User: The target is the cyclophilin-like domain-containing protein from Staphylococcus.
Target sequence: MTHISLTIQDKTYDATLYDNPTTHQLSTLLPLTITMNELHGNEKYHTLDTTLPTNAEAVRTIKTGDFMLYGDNTLVLFYQDFSTPYTYTKLGKLNDTTDLENLLGHGNVTITISKAE
The starting design is an antibody Fv, VH and VL, each numbered sequentially.
Starting sequences: VH: EVQLQESGPSLVKPSQTLSLTCSVTGDSNRLLDLSWIRKFPGNKLEYMGYIDPYGQISYHPSLKSRISITRDTSKNQYYLQLNSVTTEDTATYYCASLYEYVWGAGTTVTVSS VL: DIVLTQSPATLSVTPGDSVSLSCRASQSVEFMLHWYQQKSHESPRLLIKYATELASGIPSRFSGSGSGTDFTLSINSVETEDFGMYFCQQLDTYPFTFGGGTKLEIK

Predicted complex (target, then binder):
């Protein structure tokens, strides 16, 4: 398992990446500074310029802090707990989600994703 | 609150293309997961397909050869096109959002010569 | 396609009665099942999401139970505005199919 950092404004969240082909290729793109768009009051997303390997599965239940790939090029960070019929490739999760929703807000947000070490 | 309204022809001839529009009002700054669903005479509901907020599309396999779902985000409109219709396509057509839990009022389309 | 079988097809009751409507899936859909109400000349209205969760704005006399293949919608003390059609929808496996409906009518 690999640790990464998600930095939002001045706060850094520690995240754990699962070990799979998708996260291996994602790691080669770090560091990334991206603007993520708001969706439905429960998630932020960003469409990459490139594609990643996929292993989409029906995840059923989303937890705050889950980090996933939708399709082959869309990074998704969830900040609400809810159930979904959609399929995702799992990337990882934030290890501590304290104040995450308040910090992300309900508009677009700039996030820096970097390797932790 | 998000509101959905279907519009389009009420009568279409066999072999022609059925074209419907779903207009979104209320909280117009959102992209929606937008599904098309139809209700046949006799109250049977069929899930036809959807476009997700990310722009990816899924169709019911039985319709895949003749259905098209698209959107125009600048107009807050979503579109259904169903080619080569027959009388078996006579139904009330709905647009709906699963994430917003809202349905349009429906529009009845008759396919008849 | 997953087949949803609703029973009974018609249920005749007097206001104040308590009723249960059944939805049975041809294979497990886990908790991925919604219940809708549709009155004449209206669009479907979500009552229960994900088998047991009461949708926003829905009166507490409605409740859902079940998982896997067998699901129940319960209405405690039916009111006159409750008469109409009730549908279940599964969201486990695309395409997200619907049941044939139960008509709730006044006795």
């Amino acid at each position: 398992m690999t640790h990464i950092s998600l930095t939002i404004q001045d706060k850094t969240y520690d995240a754990t990446l699962y070990d799979n082909p998708t996260t291996h290729q994602l790691s080669t793109l770090l560091p990334l500074t991206i603007t993520m768009n708001e969706l439905h009051g429960n998630e932020k997303y960003h469409t990459l310029d490139t594609t990643l390997p996929t292993n989409a599965e029906a995840v059923r239940t989303i937890k705050t802090g889950d980090f996933m790939l939708y399709g082959d090029n869309t990074l998704v960070l969830f900040y609400q707990d809810f159930s979904t019929p959609y399929t995702y490739t799992k990337l990882g999760k934030l290890n501590d989600t304290t104040d995450l929703e308040n910090l992300l807000g309900h508009g677009n947000v700039t996030i820096t994703i970097s390797k932790a070490e | 609150e998000v509101q959905l309204q279907e519009s389009g022809p009420s009568l279409v001839k066999p072999s022609q293309t059925l074209s419907l529009t779903c207009s979104v009002t209320g909280d117009s700054n959102r992209l929606l997961d937008l599904s098309w669903i139809r209700k046949f005479p006799g109250n049977k509901l069929e899930y036809m397909g959807y476009i997700d907020p990310y722009g990816q599309i899924s169709y019911h396999p039985s319709l895949k050869s003749r259905i098209s779902i698209t959107r125009d985000t600048s107009k807050n409109q979503y579109y259904l096109q169903l080619n080569s219709v027959t009388t078996e396509d006579t139904a009330t057509y709905y647009c709906a959002s699963l994430y917003e839990y809202v349905w349009g009022a429906g529009t009845t389309v008759t396919v008849s010569s | 396609d997953i087949v949803l079988t609703q029973s009974p097809a018609t249920l005749s009751v007097t206001p104040g009665d308590s009723v249960s409507l059944s939805c049975r899936a041809s294979q497990s859909v886990e908790f991925m099942l919604h219940w809708y109400q549709q009155k004449s000349h209206e669009s479907p209205r979500l009552l229960i999401k994900y088998a047991t969760e009461l949708a926003s704005g829905i009166p507490s006399r409605f409740s859902g139970s079940g998982s896997g293949t067998d699901f129940t919608l319960s209405i405690n003390s039916v009111e006159t505005e409750d008469f109409g059609m009730y549908f279940c929808q599964q969201l486990d496996t695309y395409p997200f199919t619907f049941g044939g409906g139960t008509k709730l009518e006044i006795k």
The structures and binding effects discussed here are all computed estimates, and only experiments could confirm them. The first variant is VH Y54K/L98F. What do these two replacements do?

Model: Predicted affinity decreases sharply, so the working design stays as it is. In that design, VH Tyr54 in CDR-H2 lies against the target's Leu39, Tyr45, Tyr70, Thr74 and Val76 and hydrogen-bonds to Glu43. VH Leu98 in CDR-H3 only grazes the target's Tyr86. With Lys54 and Phe98, the model cannot place the binder with confidence, so there are no new contacts to read. Lysine has no aromatic ring to offer this largely nonpolar patch, which may matter, but the pair doesn't show which replacement does the harm.

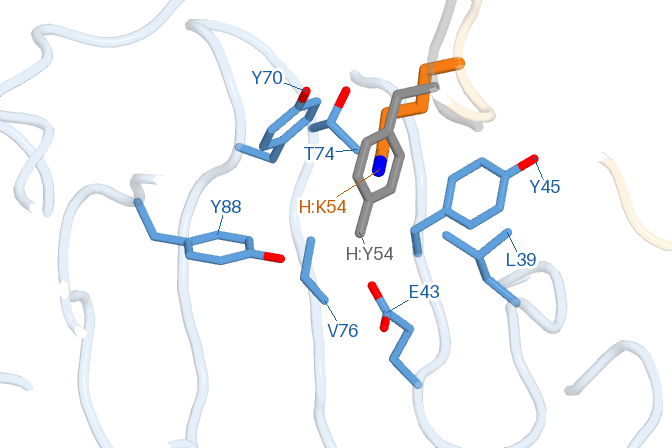
VH Y54K, with the old side chain in gray, the new one in orange and target residues including Leu39, Glu43, Tyr45 and Tyr70 in blue. Only one of the repeated predictions is pictured each time, with dashes for its possible hydrogen bonds; the text goes by what most predictions agree on, which may be fewer bonds.

User: What about a proline in each chain, VH Y50P/VL F31P?

Model: This variant is predicted to be deleterious, and the working design is kept. VH Tyr50 in CDR-H2 rests on the target's Tyr86, while Pro50 makes no lasting contact. VL Phe31 in CDR-L1 touches Arg60 and Ser83, and Pro31 keeps only Arg60. Elsewhere, VL Glu30 loses its salt bridge with Arg60, VL Tyr50 its hydrogen bond to the backbone of Ser83, and VL Phe96 its contact with Pro85. A few new contacts from VH Pro53, Tyr54 and Tyr99 don't make up for this. Proline is rigid and lacks an aromatic ring, a plausible reason for the losses, though the two sites can't be separated.

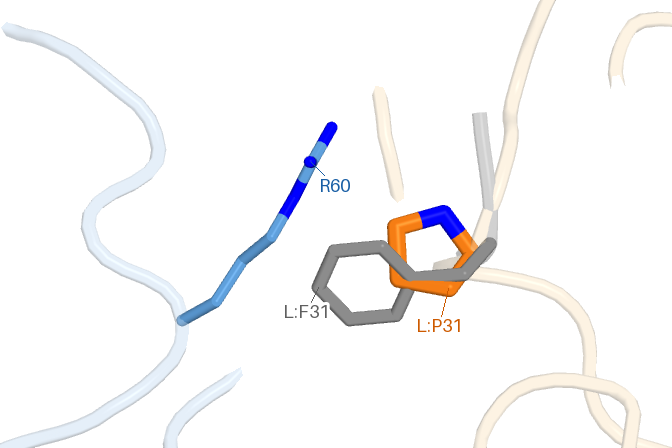
VL F31P beside the target's Arg60, with the old binder laid onto the new pose.

User: Next is a single replacement in CDR-H2, VH Q56K.

Model: Predicted affinity decreases, and the working design is unchanged. The local contact doesn't explain it: Gln56 lies against the target's Tyr70, and so does Lys56. The differences are further away. VH Asp33 loses its hydrogen bond to Tyr86, VH Tyr50 its contact with the same residue, and VL Tyr50 its hydrogen bond to the Ser83 backbone. New contacts from VH Arg30 to His40 and VH Tyr99 to Pro85 don't compensate. One inference is that the added positive charge is unwelcome here.

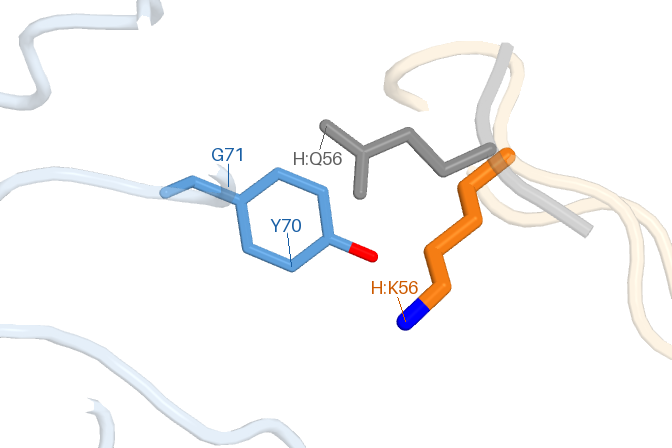
VH Q56K, next to the target's Tyr70 and Gly71.

User: How does VH L31I fare in CDR-H1?

Model: It is predicted to be neutral, so the working design isn't replaced. Leu31 sits at the edge of the interface, with only marginal contact to the target's Leu39, His40 and Tyr45, and Ile31 does the same. VH Tyr99 picks up a hydrogen bond to Thr84, with no visible benefit overall. Leucine and isoleucine are nonpolar and equal in size, which probably explains the small effect.

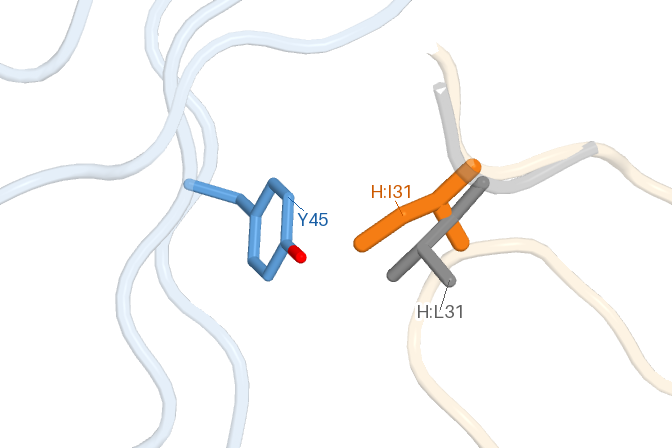
VH L31I, near the target's Tyr45.

User: VH Tyr50 was replaced by proline earlier. What does Y50T do by itself?

Model: Predicted affinity is essentially unchanged, and the working design stays. Tyr50 lies against the target's Tyr86, whereas the smaller Thr50 only just reaches it. Losing most of that contact costs little in the prediction, which suggests that the aromatic ring isn't essential at this position.

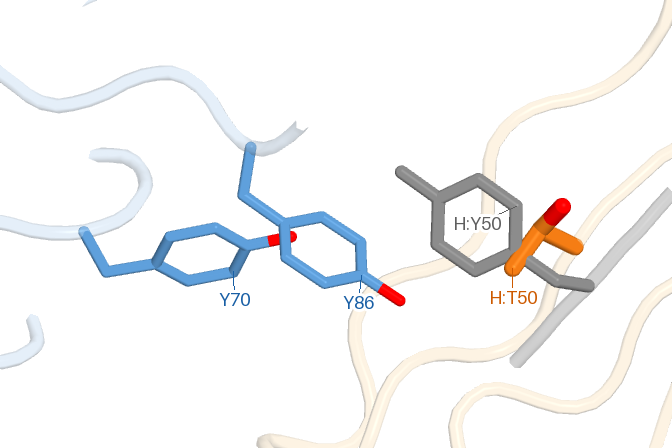
VH Y50T, with the target's Tyr70 and Tyr86.

User: And VH Q56M, at the position where lysine was tried?

Model: This one is predicted to be neutral, and the working design is kept. Met56 holds the same contact with the target's Tyr70 as Gln56, and VH Tyr99 gains a hydrogen bond to Thr84. Methionine is close to glutamine in length and also uncharged, so it probably fits in much the same way.

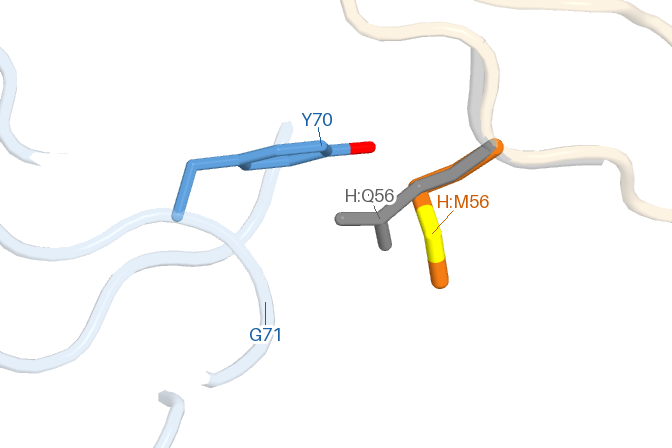
VH Q56M, against the target's Tyr70 and Gly71.

User: Now a pair in the heavy chain, VH Y54H/Y99E.

Model: The pair comes out about level with the working design, which therefore stays. His54 keeps the target's Tyr45, Tyr70 and Thr74 but gives up Leu39, Val76 and the hydrogen bond to Glu43. In CDR-H3, Tyr99 touches His40, Phe82 and Tyr86; Glu99 drops Phe82, keeps the other two and adds a hydrogen bond to His40. That polar contact may offset some of what is lost at position 54, but the pair can't show how the balance divides.

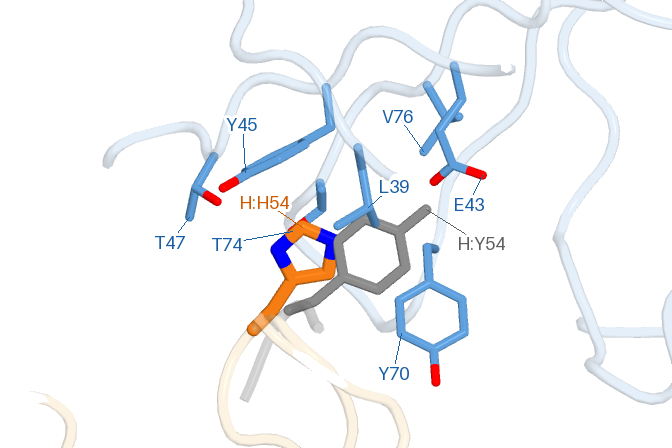
VH Y54H, among target residues including Leu39, Glu43, Tyr45 and Tyr70.

User: What happens with one replacement in each chain, VH L98I/VL L91M?

Model: Predicted affinity increases, and this variant becomes the working design. VH Ile98 still has only marginal contact, now with the target's Pro85 as well as Tyr86. VL Met91 in CDR-L3 stays against Pro85, as Leu91 did. The gains lie elsewhere: VH Asp33 hydrogen-bonds to His40, and VH Tyr99 hydrogen-bonds to Thr84 and touches Pro85. The Thr84 bond also appeared in two neutral variants, so it is unlikely to be the whole explanation. Neither replacement can be credited alone.

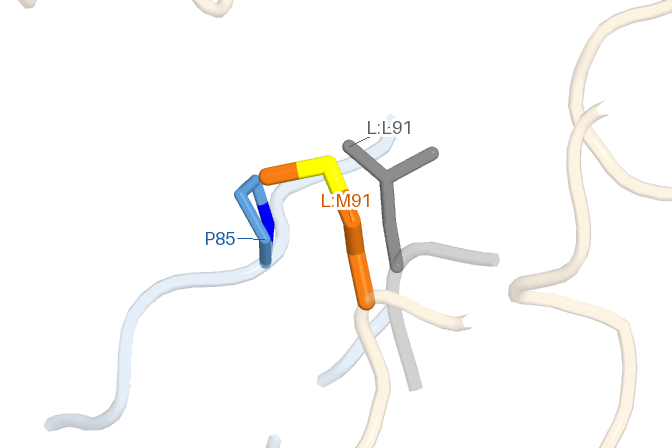
VL L91M, facing the target's Pro85.

User: With those two in place, how does VH Y54W compare?

Model: It is predicted to be strongly deleterious, and the working design stands. Trp54 keeps the contacts with the target's Leu39, Tyr45, Tyr70 and Thr74 but loses the hydrogen bond to Glu43. That loss can't be the full story, because the histidine pair also lacked the bond and came out neutral. Tryptophan's extra bulk may be what this site tolerates poorly.

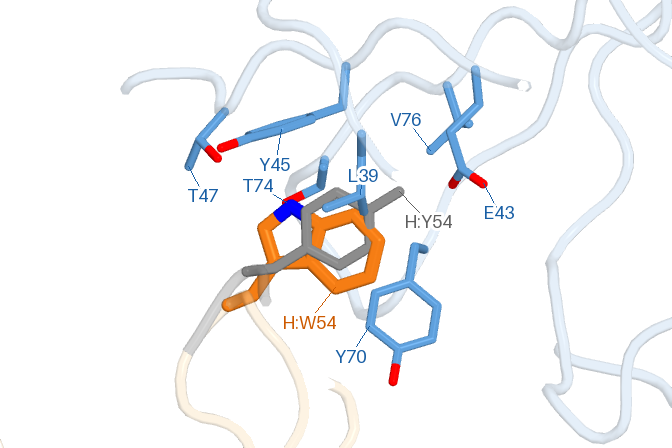
VH Y54W, surrounded by target residues including Leu39, Glu43, Tyr45 and Tyr70.

User: What about methionine at two positions, VH D33M/Y54M?

Model: Predicted affinity falls steeply, and the working design is retained. Asp33 in CDR-H1 hydrogen-bonds to the target's His40 and Tyr86, and Tyr54 holds its CDR-H2 patch and Glu43. For the double variant the model gives no reliable placement, so its contacts can't be compared. Methionine can't replace aspartate's charged, hydrogen-bonding group, which may contribute, but the two positions aren't separated.

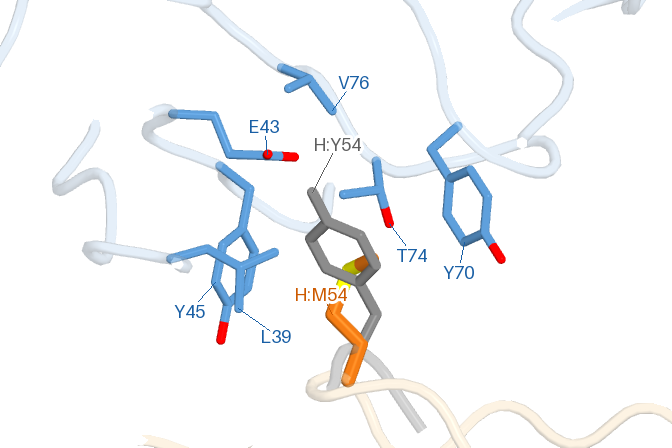
VH Y54M, with target residues including Leu39, Glu43, Tyr45 and Tyr70.

User: Then VH Y54G/Q56T, both in CDR-H2?

Model: This is another large predicted loss, with no change to the working design. Tyr54 makes the broad contact already described, and Gln56 adds a contact with the target's Tyr70. The predicted complex is too uncertain to show what Gly54 and Thr56 do. Glycine has no side chain with which to fill Tyr54's place, a likely contributor, although the threonine's share is unknown.

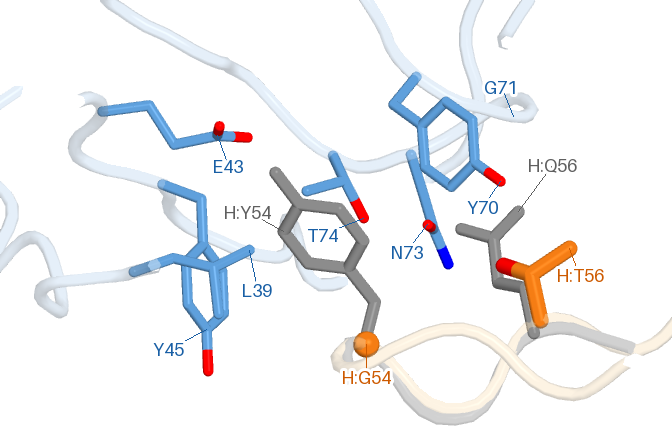
VH Y54G/Q56T, laid onto the earlier design's pose, with target residues including Glu43, Tyr45 and Tyr70.

User: Next, VH P53A, beside Tyr54.

Model: It is predicted to be beneficial and is carried forward. Ala53 keeps the contact that Pro53 has with the target's Leu39. Around it, VH Asp52 now also touches Tyr86, VH Tyr54 reaches Val76, and VH Tyr99 touches Thr84. Alanine is smaller and less rigid than proline, so the loop may settle more easily against the target. As a single replacement, it takes the credit for this gain.

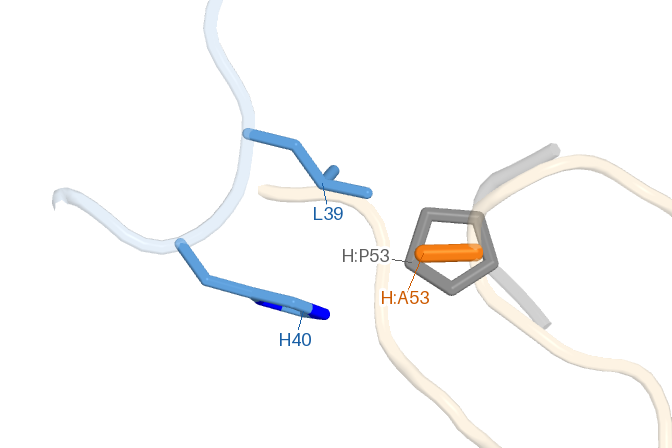
VH P53A, by the target's Leu39 and His40.

User: What does glycine at two positions do, in VH D33G/Y54G?

Model: Predicted affinity decreases greatly, and the working design remains. Asp33 hydrogen-bonds to the target's His40 and Tyr86, while Tyr54 covers Leu39, Tyr45, Tyr70, Thr74 and Val76 and hydrogen-bonds to Glu43. Glycine can supply none of these side-chain contacts, and the model finds no dependable pose. The likely reason is that loss of side chains, but the pair leaves each one's share open.

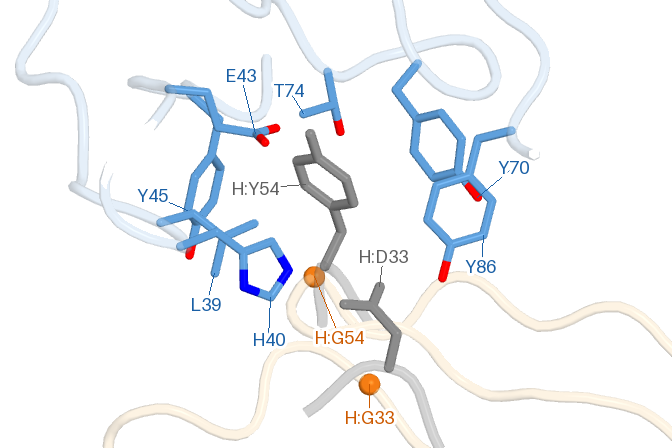
VH D33G/Y54G, laid onto the earlier design's pose, with target residues including His40, Glu43, Tyr70 and Tyr86.

User: And VH Y99K, in CDR-H3?

Model: By itself, this replacement is predicted to be highly deleterious, so the working design is kept. Tyr99 touches the target's His40, Phe82, Thr84, Pro85 and Tyr86 and hydrogen-bonds to Thr84. Lys99 keeps only His40 and forms a salt bridge with Glu43. VH Asp52 also loses its contact with Tyr86. The new charge pairing apparently doesn't repay the loss of tyrosine's broad contact.

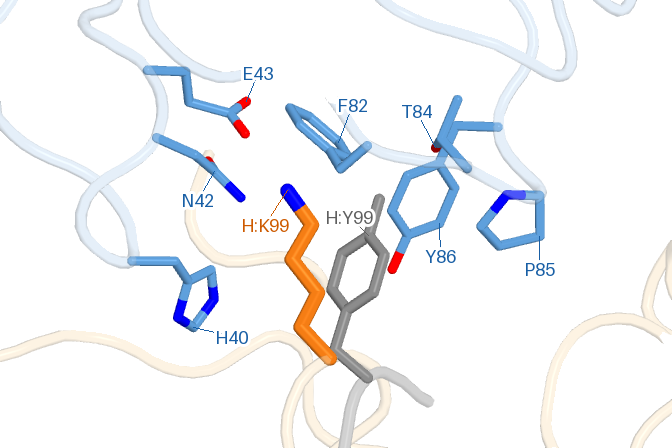
VH Y99K, with target residues including His40, Glu43, Pro85 and Tyr86.

User: How about VL F96L, in CDR-L3?

Model: Predicted affinity drops severely, and the working design is unchanged. Phe96 lies against the target's Pro85. With Leu96 the model is no longer sure how the chains meet, so no replacement contact can be described. Leucine is nonpolar too, but smaller and not aromatic, which suggests that the ring matters here.

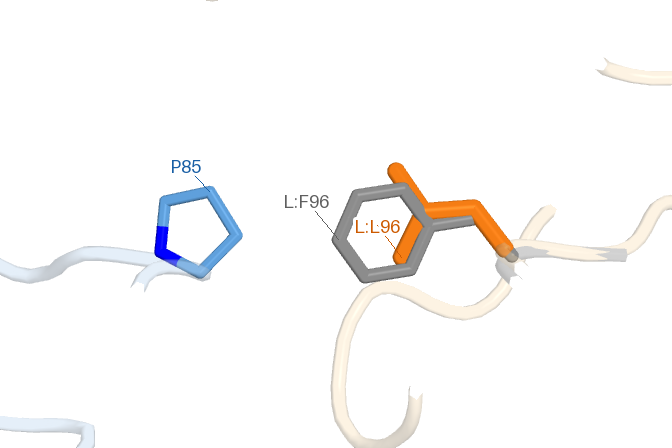
VL F96L, laid onto the earlier design's pose, at the target's Pro85.

User: What does VH D33N/Y99A do?

Model: It is predicted to be much worse than the working design, which stays. Asp33 provides hydrogen bonds to the target's His40 and Tyr86, and Tyr99 provides the broad CDR-H3 contact. The variant has no trustworthy pose. Alanine is far too small to cover what Tyr99 covers, a probable factor; whether asparagine's missing charge also hurts can't be told from this pair.

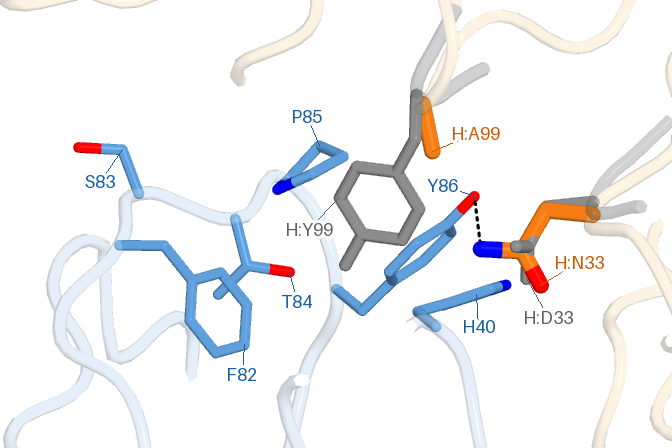
VH D33N/Y99A, near target residues including His40, Phe82, Pro85 and Tyr86.

User: And the light-chain pair VL E30Y/Y50F?

Model: Predicted affinity increases, and the pair joins the working design. In CDR-L1, Glu30 touches the target's Arg60 without a salt bridge in the current model, and Tyr30 touches it too. In CDR-L2, Phe50 stays against Ser83 but gives up Tyr50's hydrogen bond to the Ser83 backbone. VL Phe31 gains contact with Ser83. An aromatic ring can sit well against arginine, so Tyr30 may help, but the two replacements are not separated.

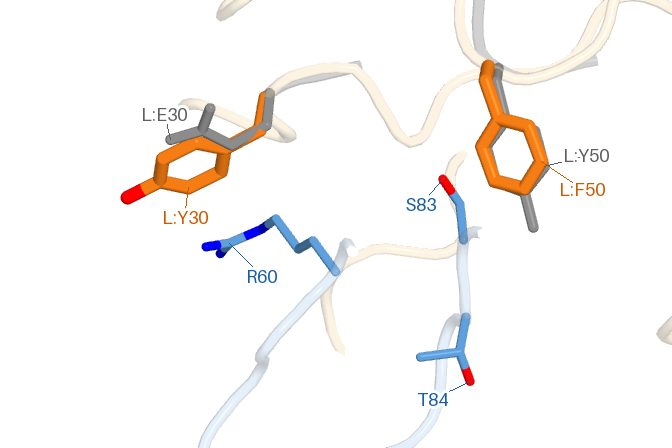
VL E30Y/Y50F, with the target's Arg60, Ser83 and Thr84.

User: Which design is best overall, and what does this target want from a binder?

Model: The best is the working design as it now stands, with VH P53A/L98I and VL E30Y/Y50F/L91M. Its predicted affinity is far higher than that of the starting design.
Final sequences: VH: EVQLQESGPSLVKPSQTLSLTCSVTGDSNRLLDLSWIRKFPGNKLEYMGYIDAYGQISYHPSLKSRISITRDTSKNQYYLQLNSVTTEDTATYYCASIYEYVWGAGTTVTVSS VL: DIVLTQSPATLSVTPGDSVSLSCRASQSVYFMLHWYQQKSHESPRLLIKFATELASGIPSRFSGSGSGTDFTLSINSVETEDFGMYFCQQMDTYPFTFGGGTKLEIK

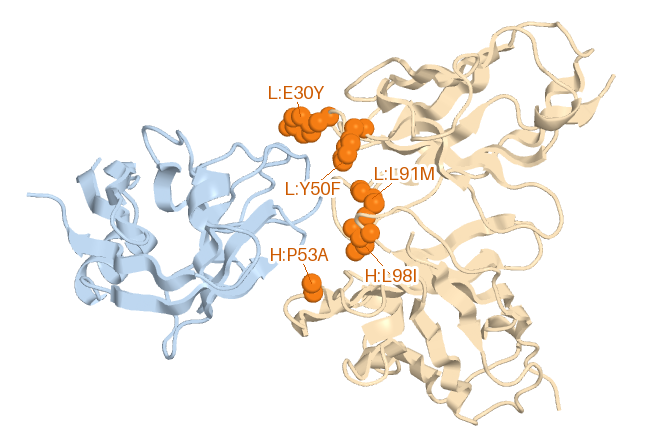
The whole final complex, with the target in pale blue, the binder in pale orange and the side chains that differ from the start as orange spheres.

The predictions favor keeping tyrosine at VH 54, against Leu39, Tyr45, Tyr70, Thr74 and Val76 and within reach of Glu43. Tryptophan alone is strongly disfavored; lysine, methionine and glycine fail only in pairs, and histidine passes in one. They also favor tyrosine at VH 99, which spans His40 and Phe82 to Tyr86. Lysine is a poor choice there, while glutamate is tolerated in the one pair that has it.

VL 96 calls for phenylalanine against Pro85, since even leucine is costly. VH Asp33 is worth keeping for its hydrogen bonds to His40 and Tyr86, although every replacement there came with another. VL Asp92, which forms a salt bridge with Arg60, and VH Asp52, which hydrogen-bonds to Tyr70, look useful but were never varied.

Other positions are more forgiving. VH 56 accepts glutamine or methionine but not lysine, VH 50 accepts threonine, and VH 31 accepts leucine or isoleucine. Alanine is preferred to proline at VH 53. Aromatic side chains at VL 30, 31 and 50 suit the Arg60 and Ser83 edge, with the caveat that these positions were changed only in pairs. Above all, avoid trading the broad tyrosine contacts for a single charge, and be wary of proline in the contact loops.